Client: The target is a muconolactone isomerase domain-containing protein from Bacteroidota: MKRIIVDIVSNLDAIPNLQDLLPLEFAASLALKEKGVLENLFTKEDRMGAVLIFQDLELEQAKDAVSKLPLFDYFEKVEYFEVSKHF

The starting binder is a nanobody: QVQLQESGGGLVQAGGSLRLSCAVSGSIFGIASLDWYRQAPGKQRELVASLMVFGYIKYADSVKGRFTITRDNAKNTVYLQMNSLKPEDTAVYYCHAAKVSPENIYKRYDYWGQGTQVTVSS

Backbone model:
Amino acid sequence: MKRIIVDIVSNLDAIPNLQDLLPLEFAASLALKEKGVLENLFTKEDRMGAVLIFQDLELEQAKDAVSKLPLFDYFEKVEYFEVSKHF
Amino acid sequence: QVQLQESGGGLVQAGGSLRLSCAVSGSIFGIASLDWYRQAPGKQRELVASLMVFGYIKYADSVKGRFTITRDNAKNTVYLQMNSLKPEDTAVYYCHAAKVSPENIYKRYDYWGQGTQVTVSS
Repeated sequence: MKRIIVDIVSNLDAIPNLQDLLPLEFAASLALKEKGVLENLFTKEDRMGAVLIFQDLELEQAKDAVSKLPLFDYFEKVEYFEVSKHF
Repeated sequence: QVQLQESGGGLVQAGGSLRLSCAVSGSIFGIASLDWYRQAPGKQRELVASLMVFGYIKYADSVKGRFTITRDNAKNTVYLQMNSLKPEDTAVYYCHAAKVSPENIYKRYDYWGQGTQVTVSS
């Protein structure tokens, strides 16, 4: 089964008005979950980003979805990995 | 849709400790923060502590270092550990939830518990 892993590097402590933006980011991620395309969202334990796992989505569609996240302008680096899920 | 029930309030001497609990039930999908507010007589309701999505926590300056908000996901319960209590902490404490919707990311829903009285005697 095809998945797209997105590795996001960001510094939460450097984001202005994070307390105003976090609810928006959460709601946007839930919208992707409701569409059935966002399988998992992980936040990194060092607070330096997140990992997203997309399903049923082509690479360019995943890039478009990530570009529309409320925090996108604060992402320092975004990497995409097309992978096969075995279990 | 979200039901919040506080417990653990009471009378305590200055310097003492209390742990407040807030049982969270109902439709918990989309909760963006779980919070404690308080309201003293003649004062406006104020934020005490906020536990937001993605691990962000905020405290009022007046309680920093004395109060700790935590969550037990298995019990769907939020706690406020209140140490080094002062008479100024006397208030009704409210559990609060802010919920978001994927259909309109700018719309927020607020849910409140009934409150629990904390009285700190000198």

Where do they meet?

Consultant: Mostly along a helical, largely hydrophobic stretch of the target. In the binder, numbered sequentially, CDR1's F29 and A32 rest on target L30 and P23. CDR2's M52, V53, F54 and Y56 cover the area around target L22 and F26, while CDR3's V100, P102, I105 and Y106 follow the helix from target P23 to E34. Every structure and binding outcome here is a computed prediction, not a measurement.

Client: How does predicted affinity change with I31R?

Consultant: It falls. Binder I31 only grazes target F26, and arginine adds just glancing contact with target L30 and E34. Binder V100 gains target L24 but loses F26, and binder F29 and A32 lose their packing. The long, charged side chain may unsettle its neighbors.

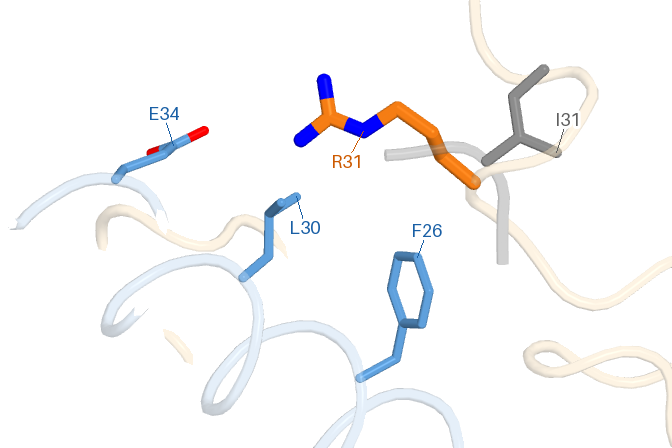
I31R near target F26, L30 and E34, with the old side chain gray, the new one orange and target residues blue. Only one of the repeated predictions is pictured each time, with dashes for its possible hydrogen bonds; some don't hold up in repeat predictions, and the text doesn't count them.

Client: Is I105G a stronger binder than the running best?

Consultant: No, it is predicted to be weaker. Binder I105 covers target A27 and A28, whereas glycine makes no lasting contact. Binder Y106 picks up target A27, apparently too little to replace the missing side chain.

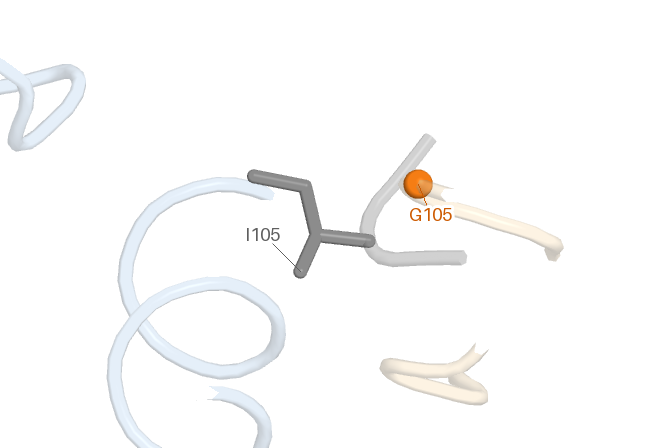
I105G, with the old binder laid onto the new pose and no target residue close enough to draw.

Client: Predict the consequence of V100L+P102A for target engagement.

Consultant: Weaker engagement is expected. Binder position 100 keeps target P23 and A27 but loses F26, while 102 keeps target L30 and E34 but loses A31. Either loss could matter, as could giving up proline's rigidity.

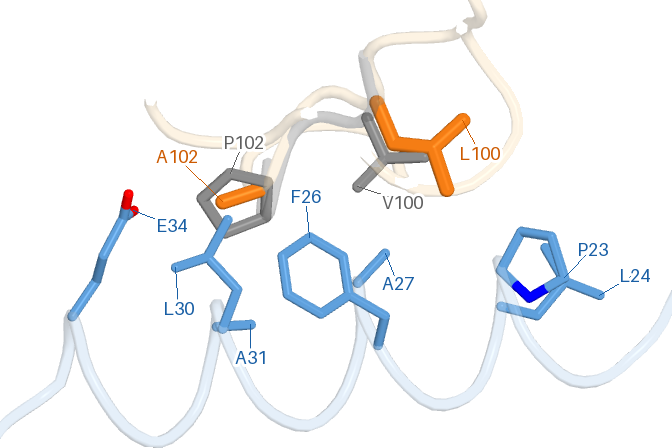
V100L+P102A with target residues including P23, F26, A27, L30, A31 and E34.

Client: Compared with the running best, does V53L improve binding?

Consultant: No, predicted binding declines sharply. Binder V53 sits against target L22 and F26, and with leucine the nanobody cannot be placed reliably. The spot may be too tight for a longer side chain.

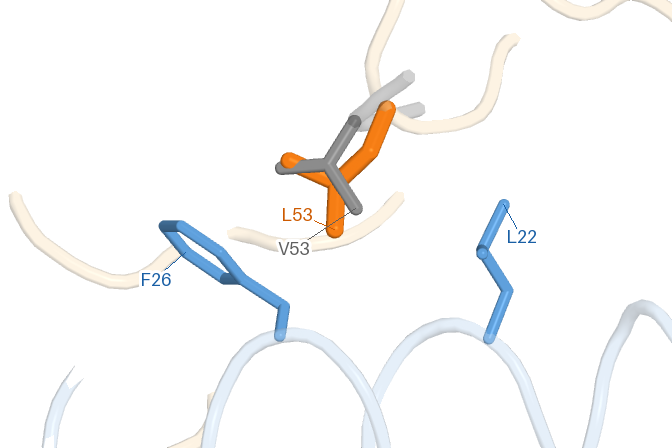
V53L beside target L22 and F26.

Client: How does binding shift, if at all, with I31Y+F54V?

Consultant: Computed binding shifts far downward, leaving no trustworthy pose. Binder F54 spans the target's helical L22 and F26 and its strand residues L41 and T43. Valine probably cannot bridge them, though the tyrosine at 31 may also contribute.

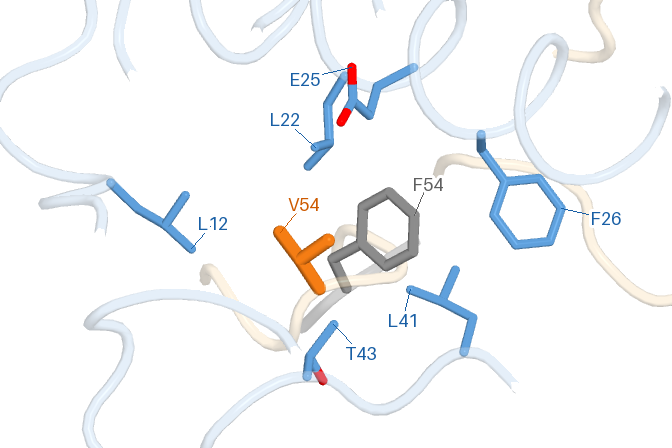
F54V with target residues including L22, F26, L41 and T43.

Client: Is V100F+I105V expected to increase affinity?

Consultant: No, a large decrease is expected, and the binding geometry becomes uncertain. Binder V100 and I105 both lean on target A27, whose small size permits a close approach. Enlarging one while shortening the other plausibly spoils that fit.

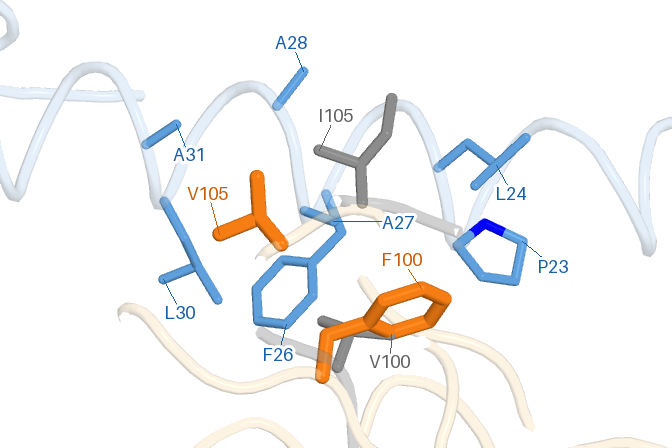
V100F+I105V with target residues including P23, F26, A27 and A28.

Client: Describe the change in affinity from I31F+I105Y.

Consultant: Predicted affinity falls steeply, with no dependable structure to inspect. Both mutations replace isoleucine with an aromatic ring, one near target F26 and the other over target A27 and A28. Crowding at either site is possible.

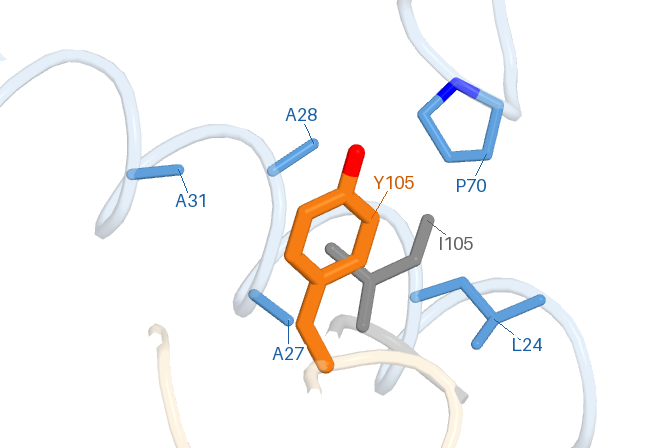
I105Y near target L24, A27, A28, A31 and P70.

Client: Does F54L make a stronger binder than the running best?

Consultant: No, it is modelled as weaker. Leucine retains target F26 but gives up L22, L41 and T43. The nanobody also shifts, taking its F29 off target L30 and its V53 off target L22. Hydrophobicity alone seems insufficient here without the ring's breadth.

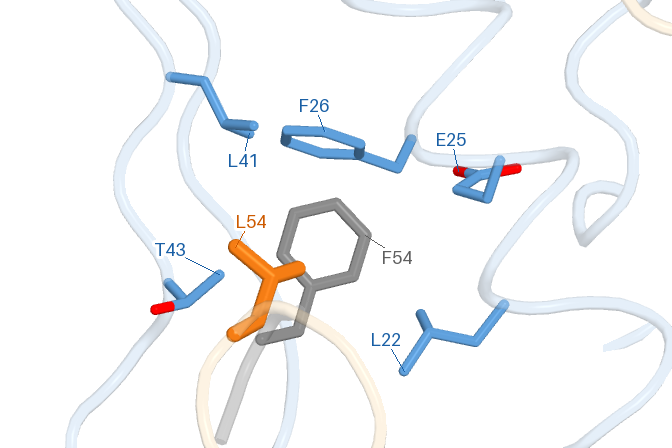
F54L among target L22, E25, F26, L41 and T43.

Client: What would Y106P do to target engagement?

Consultant: The prediction is weaker engagement. Binder Y106 lies against target L24. Proline meets target A27 instead, and binder I105 loses that alanine, so the loop appears to cover less of the helix.

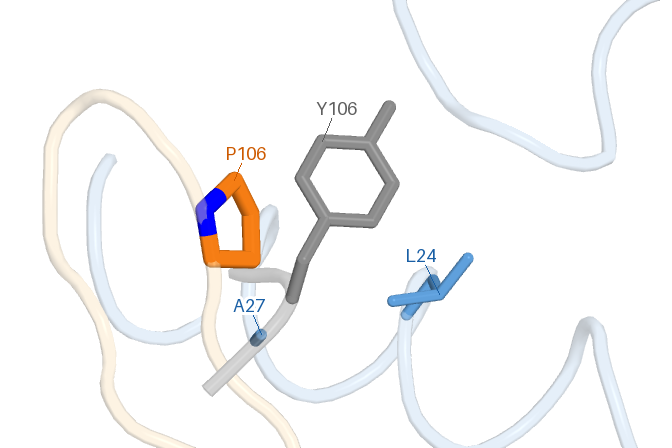
Y106P beside target L24 and A27.

Client: Does F29S improve on the running best?

Consultant: Yes, predicted binding improves, and F29S replaces the starting design as the running best. Binder F29 rests on target L30, while serine has no consistent partner, so the contacts do not explain the gain.

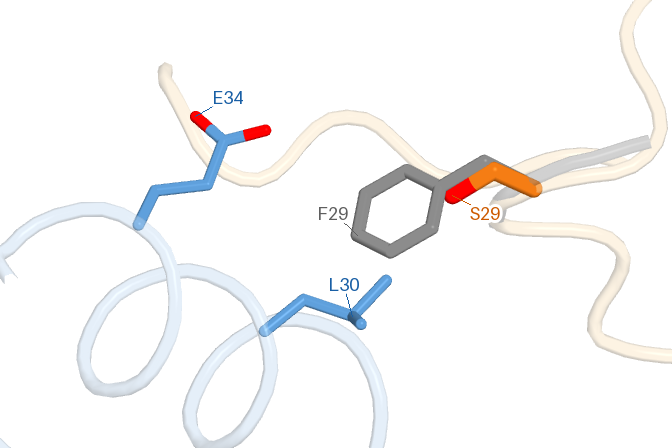
F29S near target L30 and E34.

Client: With S29 in place, how does binding shift with V100I+I105L?

Consultant: Modelled binding shifts far downward, and no reliable pose emerges. Both mutations are conservative, yet they reshape the binder side chains covering target P23, F26, A27 and A28. That suggests exact shape matters, although this trial cannot separate the two.

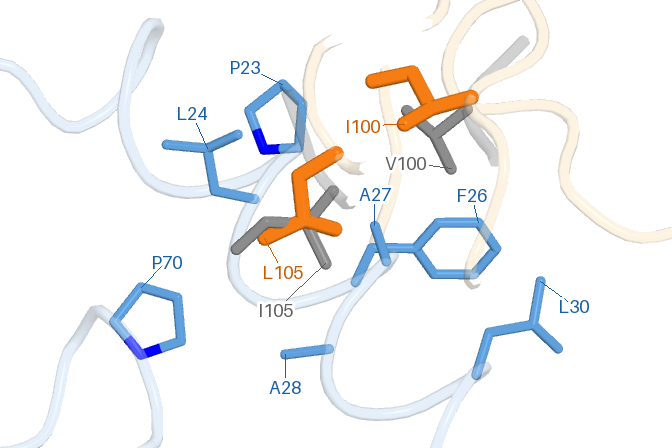
V100I+I105L with target residues including P23, F26, A27 and A28.

Client: Is I28T+S29Y expected to raise affinity?

Consultant: Yes, an increase is expected, and both mutations join the running best. Binder position 28 has no stable target contact before or after. Unlike serine, Y29 lies against target L30 and hydrogen-bonds to target E34. A ring tipped with a hydroxyl suits a leucine beside a carboxylate, so it offers a plausible explanation, but T28's share is unknown.

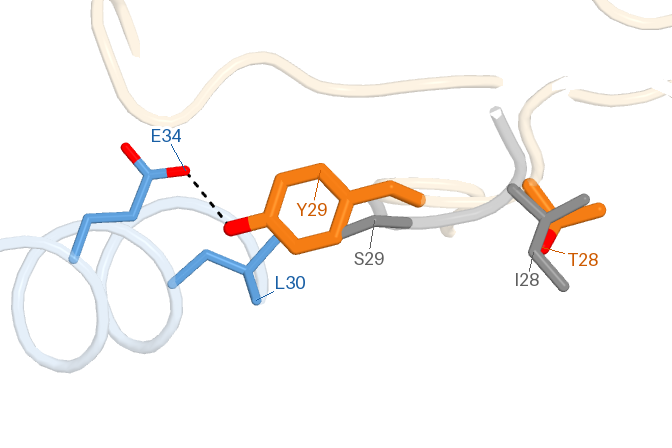
I28T+S29Y with target L30 and E34.

Client: How does predicted affinity respond to Y29L+K58N?

Consultant: It falls. Binder L29 only brushes target L30 and cannot hydrogen-bond to E34. In CDR2, N58 turns lysine's faint contact with target Q19 into a hydrogen bond, but binder M52 loses target L22. The new bond seemingly fails to offset the losses.

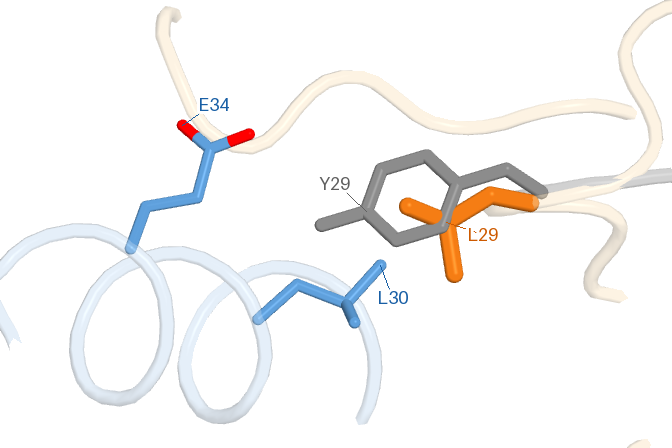
Y29L beside target L30 and E34.

Client: Is V100F alone stronger than the running best?

Consultant: No, it is predicted to be far weaker. The ring keeps target P23 and A27 but trades F26 for L24. Binder M52 and R108 come off target L22 and P23, respectively, suggesting that the bulk disturbs the wider interface. Binder E103 also leaves the like-charged target E34, evidently without enough benefit to compensate.

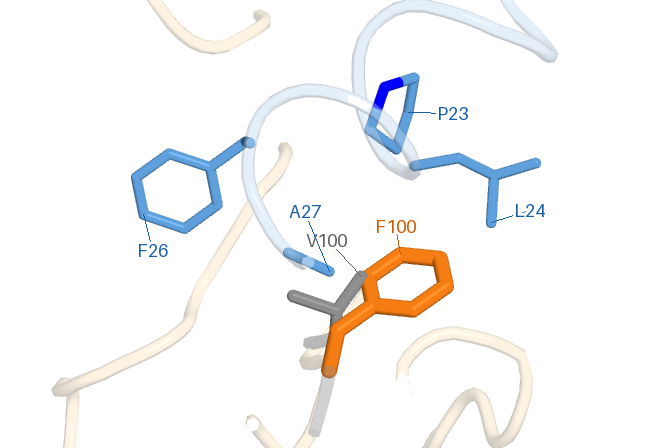
V100F among target P23, L24, F26 and A27.

Client: Predict how Y29G+V100I affects engagement.

Consultant: Much weaker engagement is expected, with the nanobody's placement unresolved. Glycine removes the side chain that meets target L30 and E34, while isoleucine adds bulk against target P23, F26 and A27. Either could be responsible.

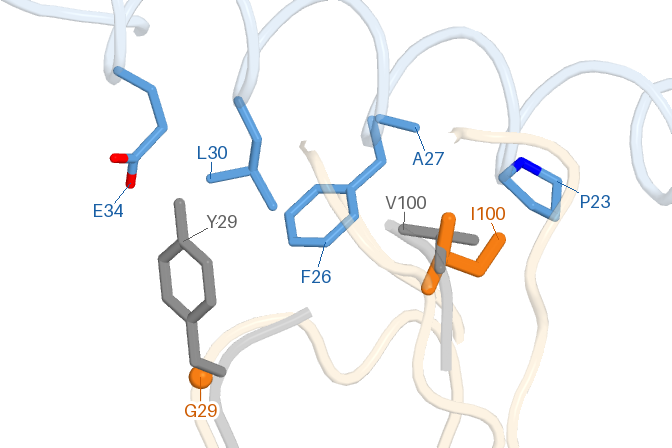
Y29G+V100I with target P23, F26, A27, L30 and E34.

Client: Against the running best, does I31Y+Y56S improve binding?

Consultant: No, computed binding declines greatly, and the pose is too uncertain to read. Binder Y56 covers target L18, Q19 and L22, which serine is probably too small to do. Tyrosine at 31, near target F26, may add to the damage.

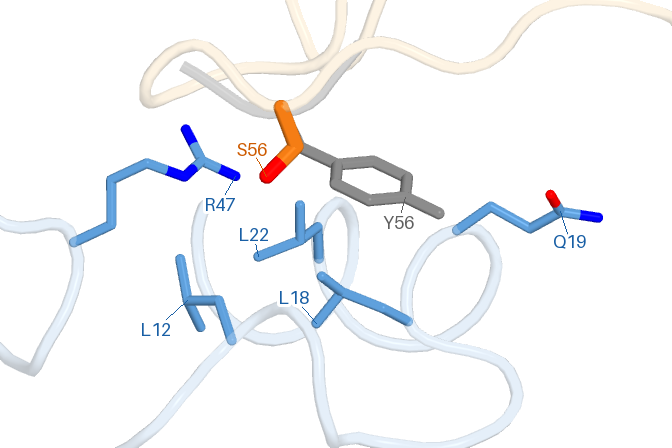
Y56S, with the variant laid onto the earlier design's pose, near target L12, L18, Q19, L22 and R47.

Client: Which design is best overall?

Consultant: The one carrying I28T+F29Y relative to the start, reached through F29S. Its predicted binding is far better than the starting nanobody's, and its interface is modelled with confidence. Its sequence is: QVQLQESGGGLVQAGGSLRLSCAVSGSTYGIASLDWYRQAPGKQRELVASLMVFGYIKYADSVKGRFTITRDNAKNTVYLQMNSLKPEDTAVYYCHAAKVSPENIYKRYDYWGQGTQVTVSS

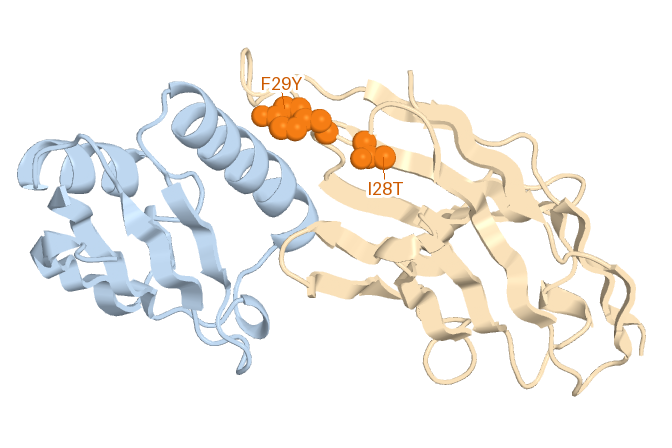
The whole final complex, with the target pale blue, the binder pale orange and the I28T+F29Y side chains as orange spheres.

Client: What does this target want from a binder?

Consultant: The predictions favor closely fitted hydrophobic packing, supplemented by hydrogen bonds. In CDR2, that means compact V53 against target F26, aromatic F54 reaching from helix to strands, and broad Y56 over target L18, Q19 and L22, supported by binder M52. In CDR3, they favor small, branched V100 on target P23, F26 and A27, with binder P102, I105 and Y106 covering the neighboring helix surface.

At binder position 29, tyrosine, accompanied by T28, fares best and engages both target L30 and E34. The final model also has hydrogen bonds from binder G55's backbone to target R47, and from binder R108 to target D20's backbone.

The predictions argue against enlarging binder V53 or V100, replacing F54's ring with a smaller aliphatic group, stripping I105's side chain, or putting proline at 106 or arginine at 31. Aromatics at 31, alanine at 102 and serine at 56 also look unfavorable, though they appear only alongside other mutations.